Mutations at the interface of a nanobody and a pentatricopeptide repeat protein

The nanobody covers a largely helical surface of a pentatricopeptide repeat-containing protein from Rosales, where a hydrophobic patch lies beside charged side chains and a short loop. Every structure and every verdict on binding here comes from computation, not measurement.

Target sequence: MESNGRRPTSFIYSILVHTCGVENRIQDAVDAFKEMESRGVETDATVYNALISAFCKVDKLESVYRVLNEMESKGLSPNSRTYNIILNGLIDQGMKDKAFSVFRRMIKVCEPDADTYTMMIKMFFERDKLDMALKVWKYMKMK

Starting nanobody, numbered sequentially along the chain: QVQLVESGGGLVQPGRSLRLSCAASGYPISGNSVAWYRQAPGKQRELVASISSLFGPDYADSVKGRFTISRDNGKNTVYLQMNSLKPEDTAVYYCNVKGRRYWGQGTQVTVSS

The two are predicted to dock like this:
Amino acid sequence: MESNGRRPTSFIYSILVHTCGVENRIQDAVDAFKEMESRGVETDATVYNALISAFCKVDKLESVYRVLNEMESKGLSPNSRTYNIILNGLIDQGMKDKAFSVFRRMIKVCEPDADTYTMMIKMFFERDKLDMALKVWKYMKMK
Amino acid sequence: QVQLVESGGGLVQPGRSLRLSCAASGYPISGNSVAWYRQAPGKQRELVASISSLFGPDYADSVKGRFTISRDNGKNTVYLQMNSLKPEDTAVYYCNVKGRRYWGQGTQVTVSS
């Protein structure tokens, strides 16, 4: 897609990145992102979320954090969907302290949804941390 | 009023090194791709090296192992370290930020005996 009259948009690149992520072709997803950059296409939240989803699928959480940090540095506040992908990945790997740290970061920048609270409360109950589960539940009720 | 100002070009003998600098003003390089391109007389401009905002650098095959692109976001500056220079590296070198959006005026690099 090299012609001036057919320069792809960020939406098209988000589809390419997502599709590569579904097919576990993470390097192809990275290459699509790099091509988008080389053409001067502005990266938006849709492309970042596609990258996050792709990296979560192949268990590359350090890459997820890199994308999250860039989103925030550009003033693209990650939304609840973005944080839920990250939280789910951390919980699946048993990293409860990091999941709670990410949750605390999340509540400063966006509103958690019902799936967020369910994941966090369930995680603490499953780890026999009733006091923490009750703290999350009380915070949810205040909302 | 975005300005990219390249410096560090010059005349050097084959096998020597040069370091190009590109000082950006009016636009932050942080969070954006940066690149160096070159154009030899009578040829099309070609990519030499680039750094993605999220991922590591890429190089043209002709310069791999000899050139290193880097950036200092605090100084808003992009660098190109050019080692083991060859006559084929002779060109005007252009700094680029945010893909094809912002370009410098170029700095001449000439490699001859």
């Amino acid at each position: 897609m090299e012609s001036n009259g057919r320069r792809p948009t960020s939406f098209i690149y988000s589809i390419l990145v997502h599709t590569c992520g579904v097919e576990n072709r993470i390097q192809d997803a990275v290459d699509a992102f790099k091509e988008m950059e080389s053409r001067g296409v502005e990266t938006d939240a849709t492309v970042y979320n596609a990258l996050i989803s792709a990296f979560c699928k192949v268990d590359k959480l350090e890459s997820v954090y890199r994308v999250l940090n860039e989103m925030e540095s550009k003033g693209l506040s990650p939304n609840s969907r973005t944080y839920n992908i990250i939280l789910n990945g951390l919980i699946d790997q048993g990293m409860k302290d990091k999941a709670f740290s990410v949750f605390r970061r999340m509540i400063k920048v966006c509103e958690p949804d019902a799936d967020t609270y369910t994941m966090m409360i369930k995680m603490f109950f499953e780890r026999d941390k009733l006091d923490m589960a009750l703290k999350v539940w009380k915070y949810m009720k205040m909302k | 009023q975005v300005q990219l100002v390249e410096s560090g070009g010059g005349l050097v003998q084959p096998g020597r090194s040069l370091r190009l600098s590109c000082a950006a003003s009016g636009y932050p390089i942080s969070g954006n791709s940066v690149a160096w391109y070159r154009q030899a007389p009578g040829k099309q401009r070609e990519l030499v090296a680039s750094i993605s905002s999220l991922f590591g650098p890429d190089y043209a095959d002709s310069v791999k192992g000899r050139f290193t692109i880097s950036r200092d976001n605090g100084k808003n500056t992009v660098y190109l370290q050019m080692n083991s220079l060859k006559p084929e590296d002779t060109a005007v070198y252009y700094c680029n930020v945010k893909g094809r959006r912002y370009w410098g005026q170029g700095t001449q690099v000439t490699v001859s005996s």

Mutations are always in the binder, and each trial is made from and compared with the working design, the best so far.

Trial 1 combines L54M and R100E. Binder Leu54, in CDR2, rests against target Phe33, Arg66, Val67 and Glu70, while Arg100, in CDR3, lies near the similarly charged target Arg39. Predicted binding is essentially unchanged, and the starting design stays. Methionine adds target Tyr48 and glutamate pairs with target Arg7, but binder Ser53 loses its hydrogen bond to target Glu70, perhaps offsetting those gains.

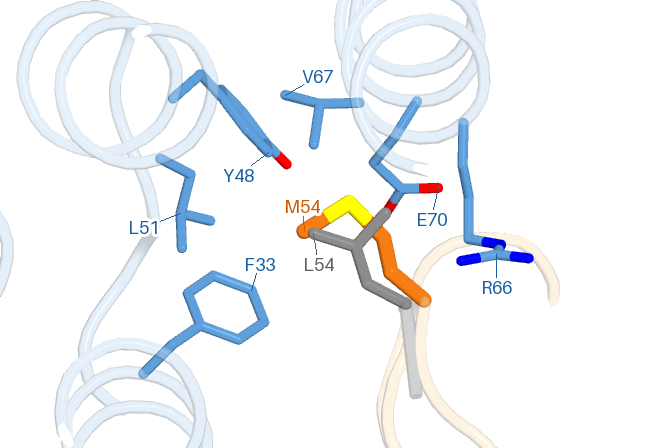
L54M, with the old side chain in gray, the new in orange and target residues including Phe33, Tyr48 and Val67 in blue. Here and below, any dashes link polar atoms that lie close in one sampled model; the description keeps to bonds found in a majority of the models.

Trial 2 introduces N32R in CDR1, where asparagine has no steady partner, and K98Q in CDR3, where lysine forms a salt bridge with target Glu42. The variant is predicted to bind more tightly and becomes the working design. Binder Arg32 takes over the salt bridge, despite nearby target Lys74, and binder Tyr27 also bonds to Glu42. The glutamine hydrogen-bonds to the backbone of target Gly40 and Val41, so the pair probably holds this loop more completely.

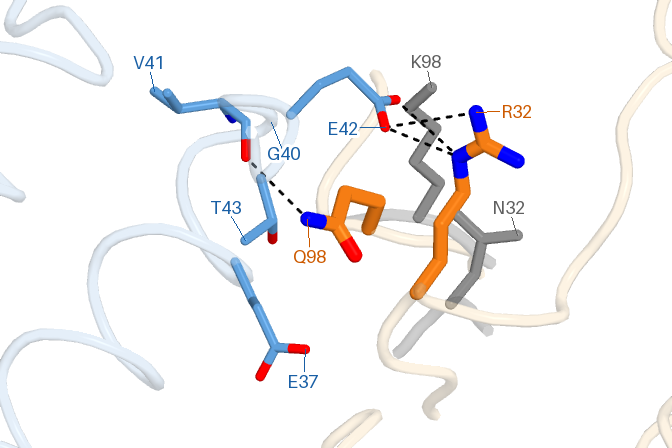
K98Q and N32R beside target Glu37, Gly40, Val41 and Glu42.

In trial 3, G31A replaces a CDR1 glycine whose backbone bonds to target Lys74, and S33I a serine lying against target Glu37. Binding is predicted to be much weaker. Alanine touches target Glu70 and Lys74 without that bond, and isoleucine still meets Glu37. The added bulk may hinder CDR1's close approach.

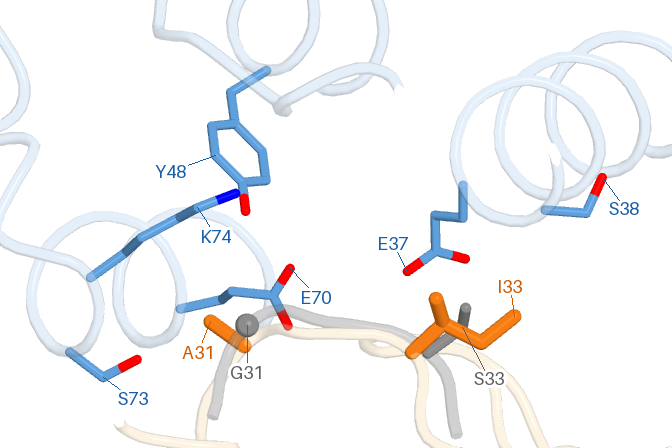
G31A and S33I near target Glu37, Glu70 and Lys74.

Trial 4 makes R32Q and Q98R, replacing the arginine paired with target Glu42 and the glutamine bonded to the target loop. This variant is predicted to bind far more weakly. Binder Arg98 now bridges to Glu42, but Gln32 only grazes target Lys74, and the bonds to the loop backbone disappear. A salt bridge alone apparently cannot replace the earlier arrangement.

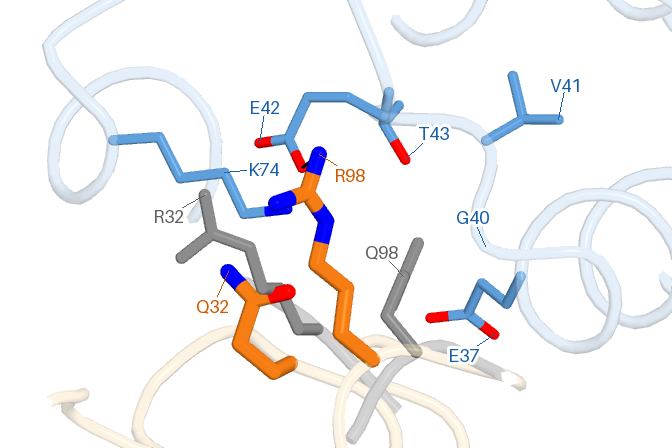
Q98R and R32Q with target Gly40, Glu42 and Lys74.

Trial 5 changes three serines through S30H, S33Y and S53V. The first skims target Ser73 and Lys74, the second touches Glu37, and the third hydrogen-bonds to Glu37 and Glu70. Predicted binding weakens sharply. Histidine finds no partner, tyrosine meets target Glu37 and Ser38, and binder Arg32 loses its salt bridge. Valine keeps the backbone bond but offers the two carboxylates no hydroxyl, a likely part of the cost.

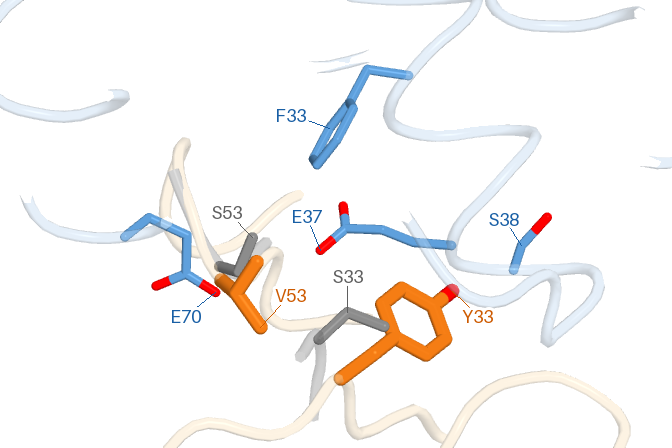
S53V and S33Y beside target Phe33, Glu37, Ser38 and Glu70.

Trial 6 pairs R32L, at the salt bridge to target Glu42, with G99R, at a CDR3 glycine brushing target Glu37, Ser38 and Gly40. The pair is predicted to bind much more weakly. No reliable placement emerges, so lost charge pairing and crowding are only possible explanations.

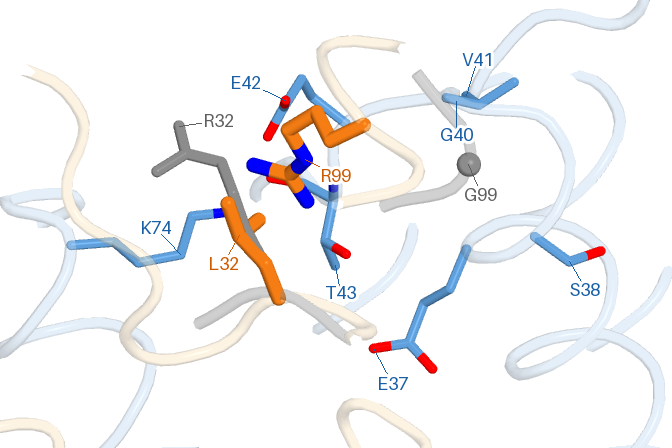
G99R and R32L overlaid on the earlier design's pose, near target Glu37, Gly40 and Glu42.

Trial 7 brings S30L, S33H and Q98Y. The serines lie by target Ser73 and Glu37 respectively, and the glutamine bonds to target Gly40 and Val41. Far weaker binding is predicted. The new contacts are uncertain, although rings may be too bulky for these close quarters.

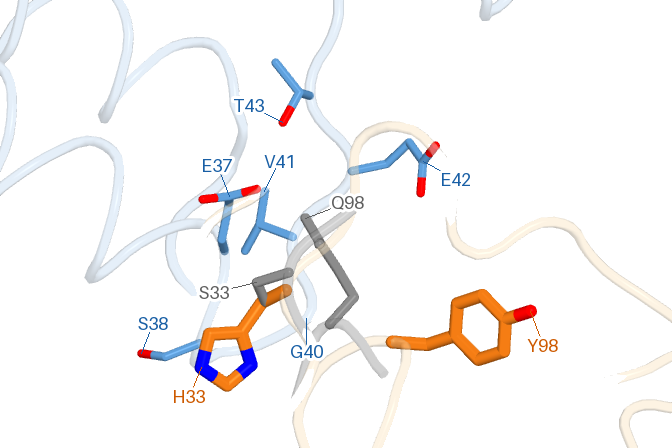
Q98Y and S33H with target Glu37, Ser38 and Gly40.

Trial 8 alters CDR2 with S53N and L54W, where serine bonds to target Glu37 and Glu70 and leucine sits on the hydrophobic patch. The variant is predicted to bind far more weakly and cannot be positioned with confidence. Either larger side chain might overfill its site.

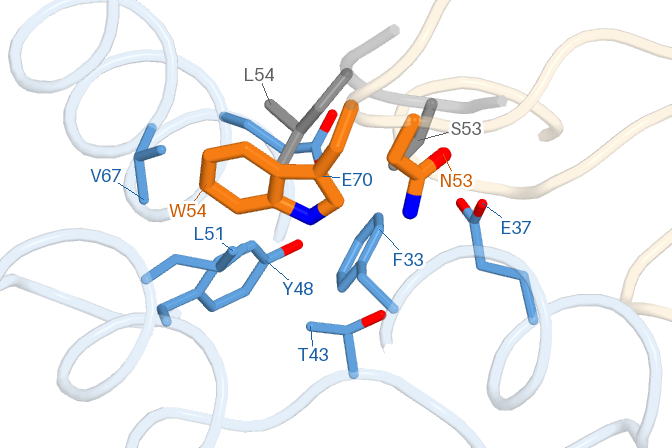
L54W and S53N overlaid on the earlier design's pose, among target Phe33, Glu37, Tyr48 and Glu70.

Trial 9 combines S33G, V34M and R100K. In the working design, Ser33 touches target Glu37, Val34 makes no steady contact, and Arg100 pairs with target Glu42. The result is predicted to bind more tightly, and all three mutations are carried forward. Glycine makes a backbone hydrogen bond to Glu37, lysine bonds to the backbone of target Gly40, and methionine stays off the interface. Binder Ser30 also gains a bond to target Ser73, and binder Phe55 reaches target Leu51. Removing the serine side chain may let the nanobody settle closer, though no mutation is isolated.

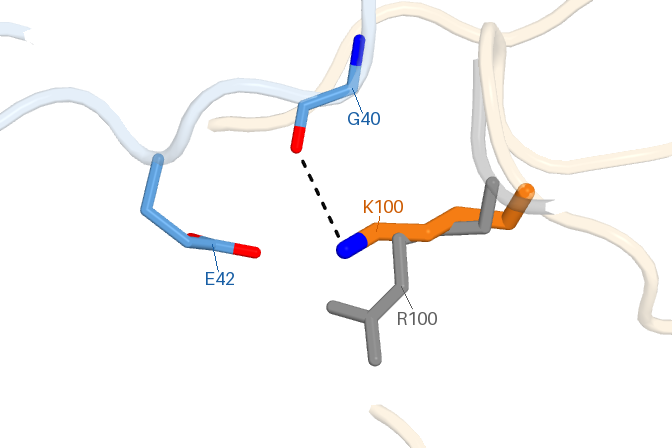
R100K beside target Gly40 and Glu42.

In trial 10, Y27R replaces the CDR1 tyrosine bonded to target Glu42, and G56W a CDR2 glycine that scarcely reaches target Lys34. Predicted affinity falls steeply. Tryptophan covers target Val30, Phe33, Lys34 and Phe55, but arginine has no lasting partner, and binder Ser30 and Gly33 lose their hydrogen bonds. The extra packing may come at the price of displacing CDR1.

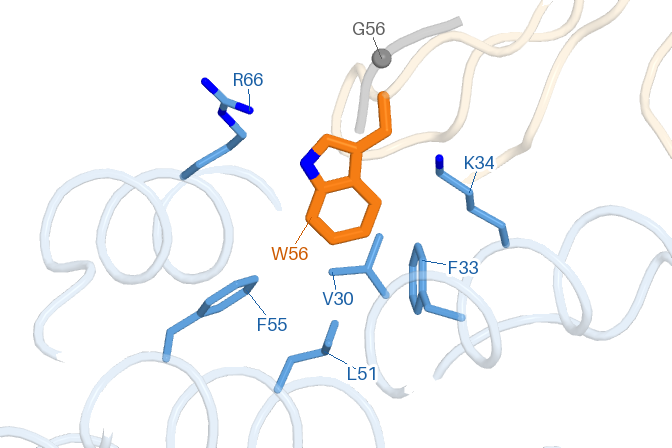
G56W with target Val30, Phe33, Lys34 and Phe55.

Trial 11 makes Y27F, D58G and K100R, at residues that respectively bond to target Glu42, form a salt bridge with Lys34 and bond to Gly40. The variant is predicted to bind about as tightly, and the working design is kept. None of the replacements holds a steady contact, suggesting that these polar interactions contribute little overall.

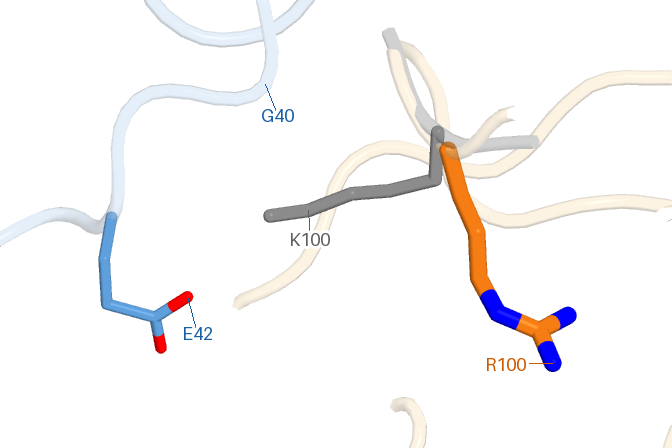
K100R near target Gly40 and Glu42.

Trial 12 joins Y27W, at the tyrosine bonded to target Glu42, with F55I, at the CDR2 ring lying on target Val30, Phe33, Leu51 and Phe55. The prediction is for much weaker binding, with no trustworthy geometry. Isoleucine may cover the patch less well than a flat ring, but the bulky tryptophan could also be responsible.

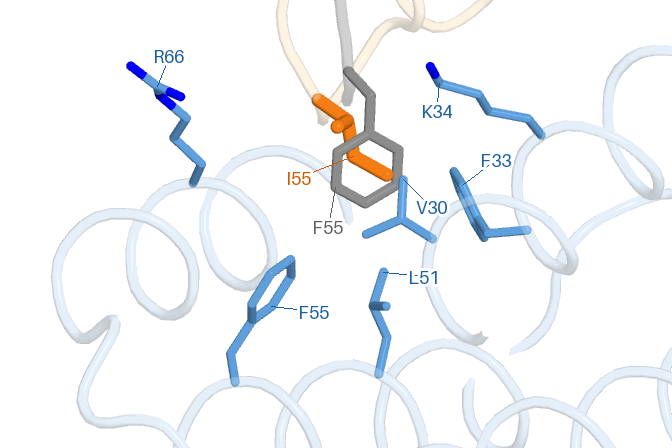
F55I among target Val30, Phe33, Leu51 and Phe55.

Trial 13 applies S53M and K100L to the serine bridging target Glu37 and Glu70 and the lysine bonded to target Gly40. This design is predicted to bind far more weakly. Its contacts are unresolved, but methionine, being long and nonpolar, seems poorly suited to a gap between carboxylates.

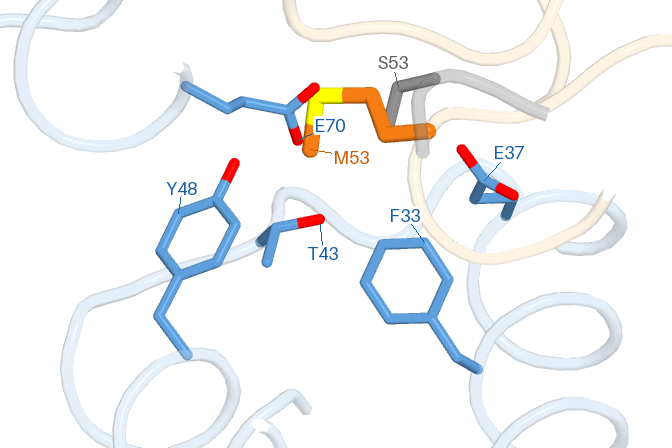
S53M overlaid on the earlier design's pose, with target Phe33, Glu37 and Glu70.

Trial 14 combines R32Y, S52N and G99Q. The arginine pairs with target Glu42, the CDR2 serine touches target Lys34 and bonds to Glu37, and the glycine shares a backbone bond with target Ser38. Binding is again predicted to be much weaker. Tyrosine leans on target Lys74, asparagine retains a bond to Glu37, and glutamine bonds to target Val41 and Thr43. These contacts may not compensate for CDR1 releasing Glu42, even though binder Lys100 now pairs with it.

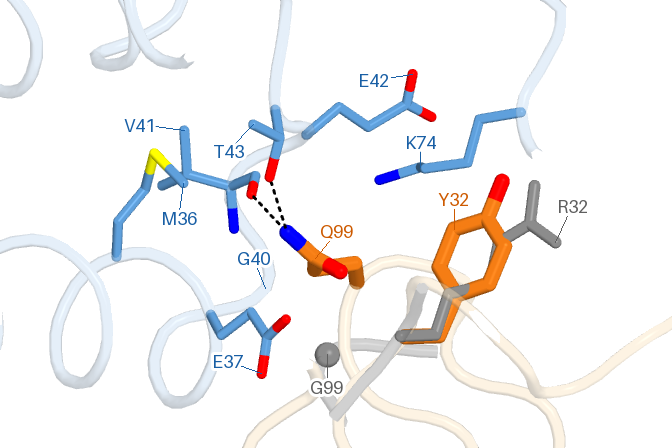
G99Q and R32Y, with the old binder overlaid on the new pose, near target Val41, Glu42, Thr43 and Lys74.

Trial 15 makes R32A and G33L, at the salt bridge to target Glu42 and the backbone bond to target Glu37. The variant is predicted to bind much more weakly, and its orientation is uncertain. Alanine cannot pair with a carboxylate, and leucine plausibly obstructs the approach to the helix.

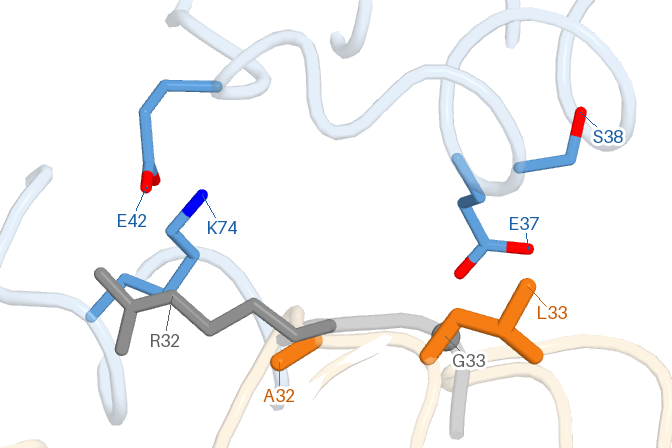
G33L and R32A with target Glu37, Ser38, Glu42 and Lys74.

The best design overall comes from trial 9 and carries N32R, S33G, V34M, K98Q and R100K. It is predicted to bind far more tightly than the start, with moderate confidence in the modelled interface.

Final sequence: QVQLVESGGGLVQPGRSLRLSCAASGYPISGRGMAWYRQAPGKQRELVASISSLFGPDYADSVKGRFTISRDNGKNTVYLQMNSLKPEDTAVYYCNVQGKRYWGQGTQVTVSS

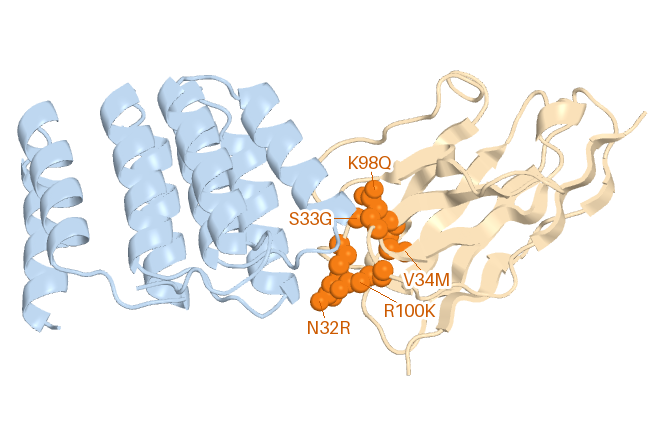
The final complex, with the target in pale blue, the binder in pale orange and side chains that differ from the start as orange spheres.

The predictions favor a binder that covers the hydrophobic patch around target Phe33 with its own Leu54 and Phe55, with methionine apparently tolerated at 54. Beside them, they favor small hydrogen-bonding residues: binder Ser52, Ser53 and the Gly33 backbone converge on target Glu37, and Ser53 also reaches target Glu70. Binder Arg32 supplies a positive partner for target Glu42, while binder Gln98 and Gly99 fit against the helix end at target Ser38. The polar contacts of binder positions 27, 58 and 100 appear dispensable. Because mutations always come in groups, individual roles remain inferences, but the predictions argue against bulk at binder positions 33 and 56, larger or nonpolar residues at 53, and giving up Arg32, even in exchange for new contacts elsewhere.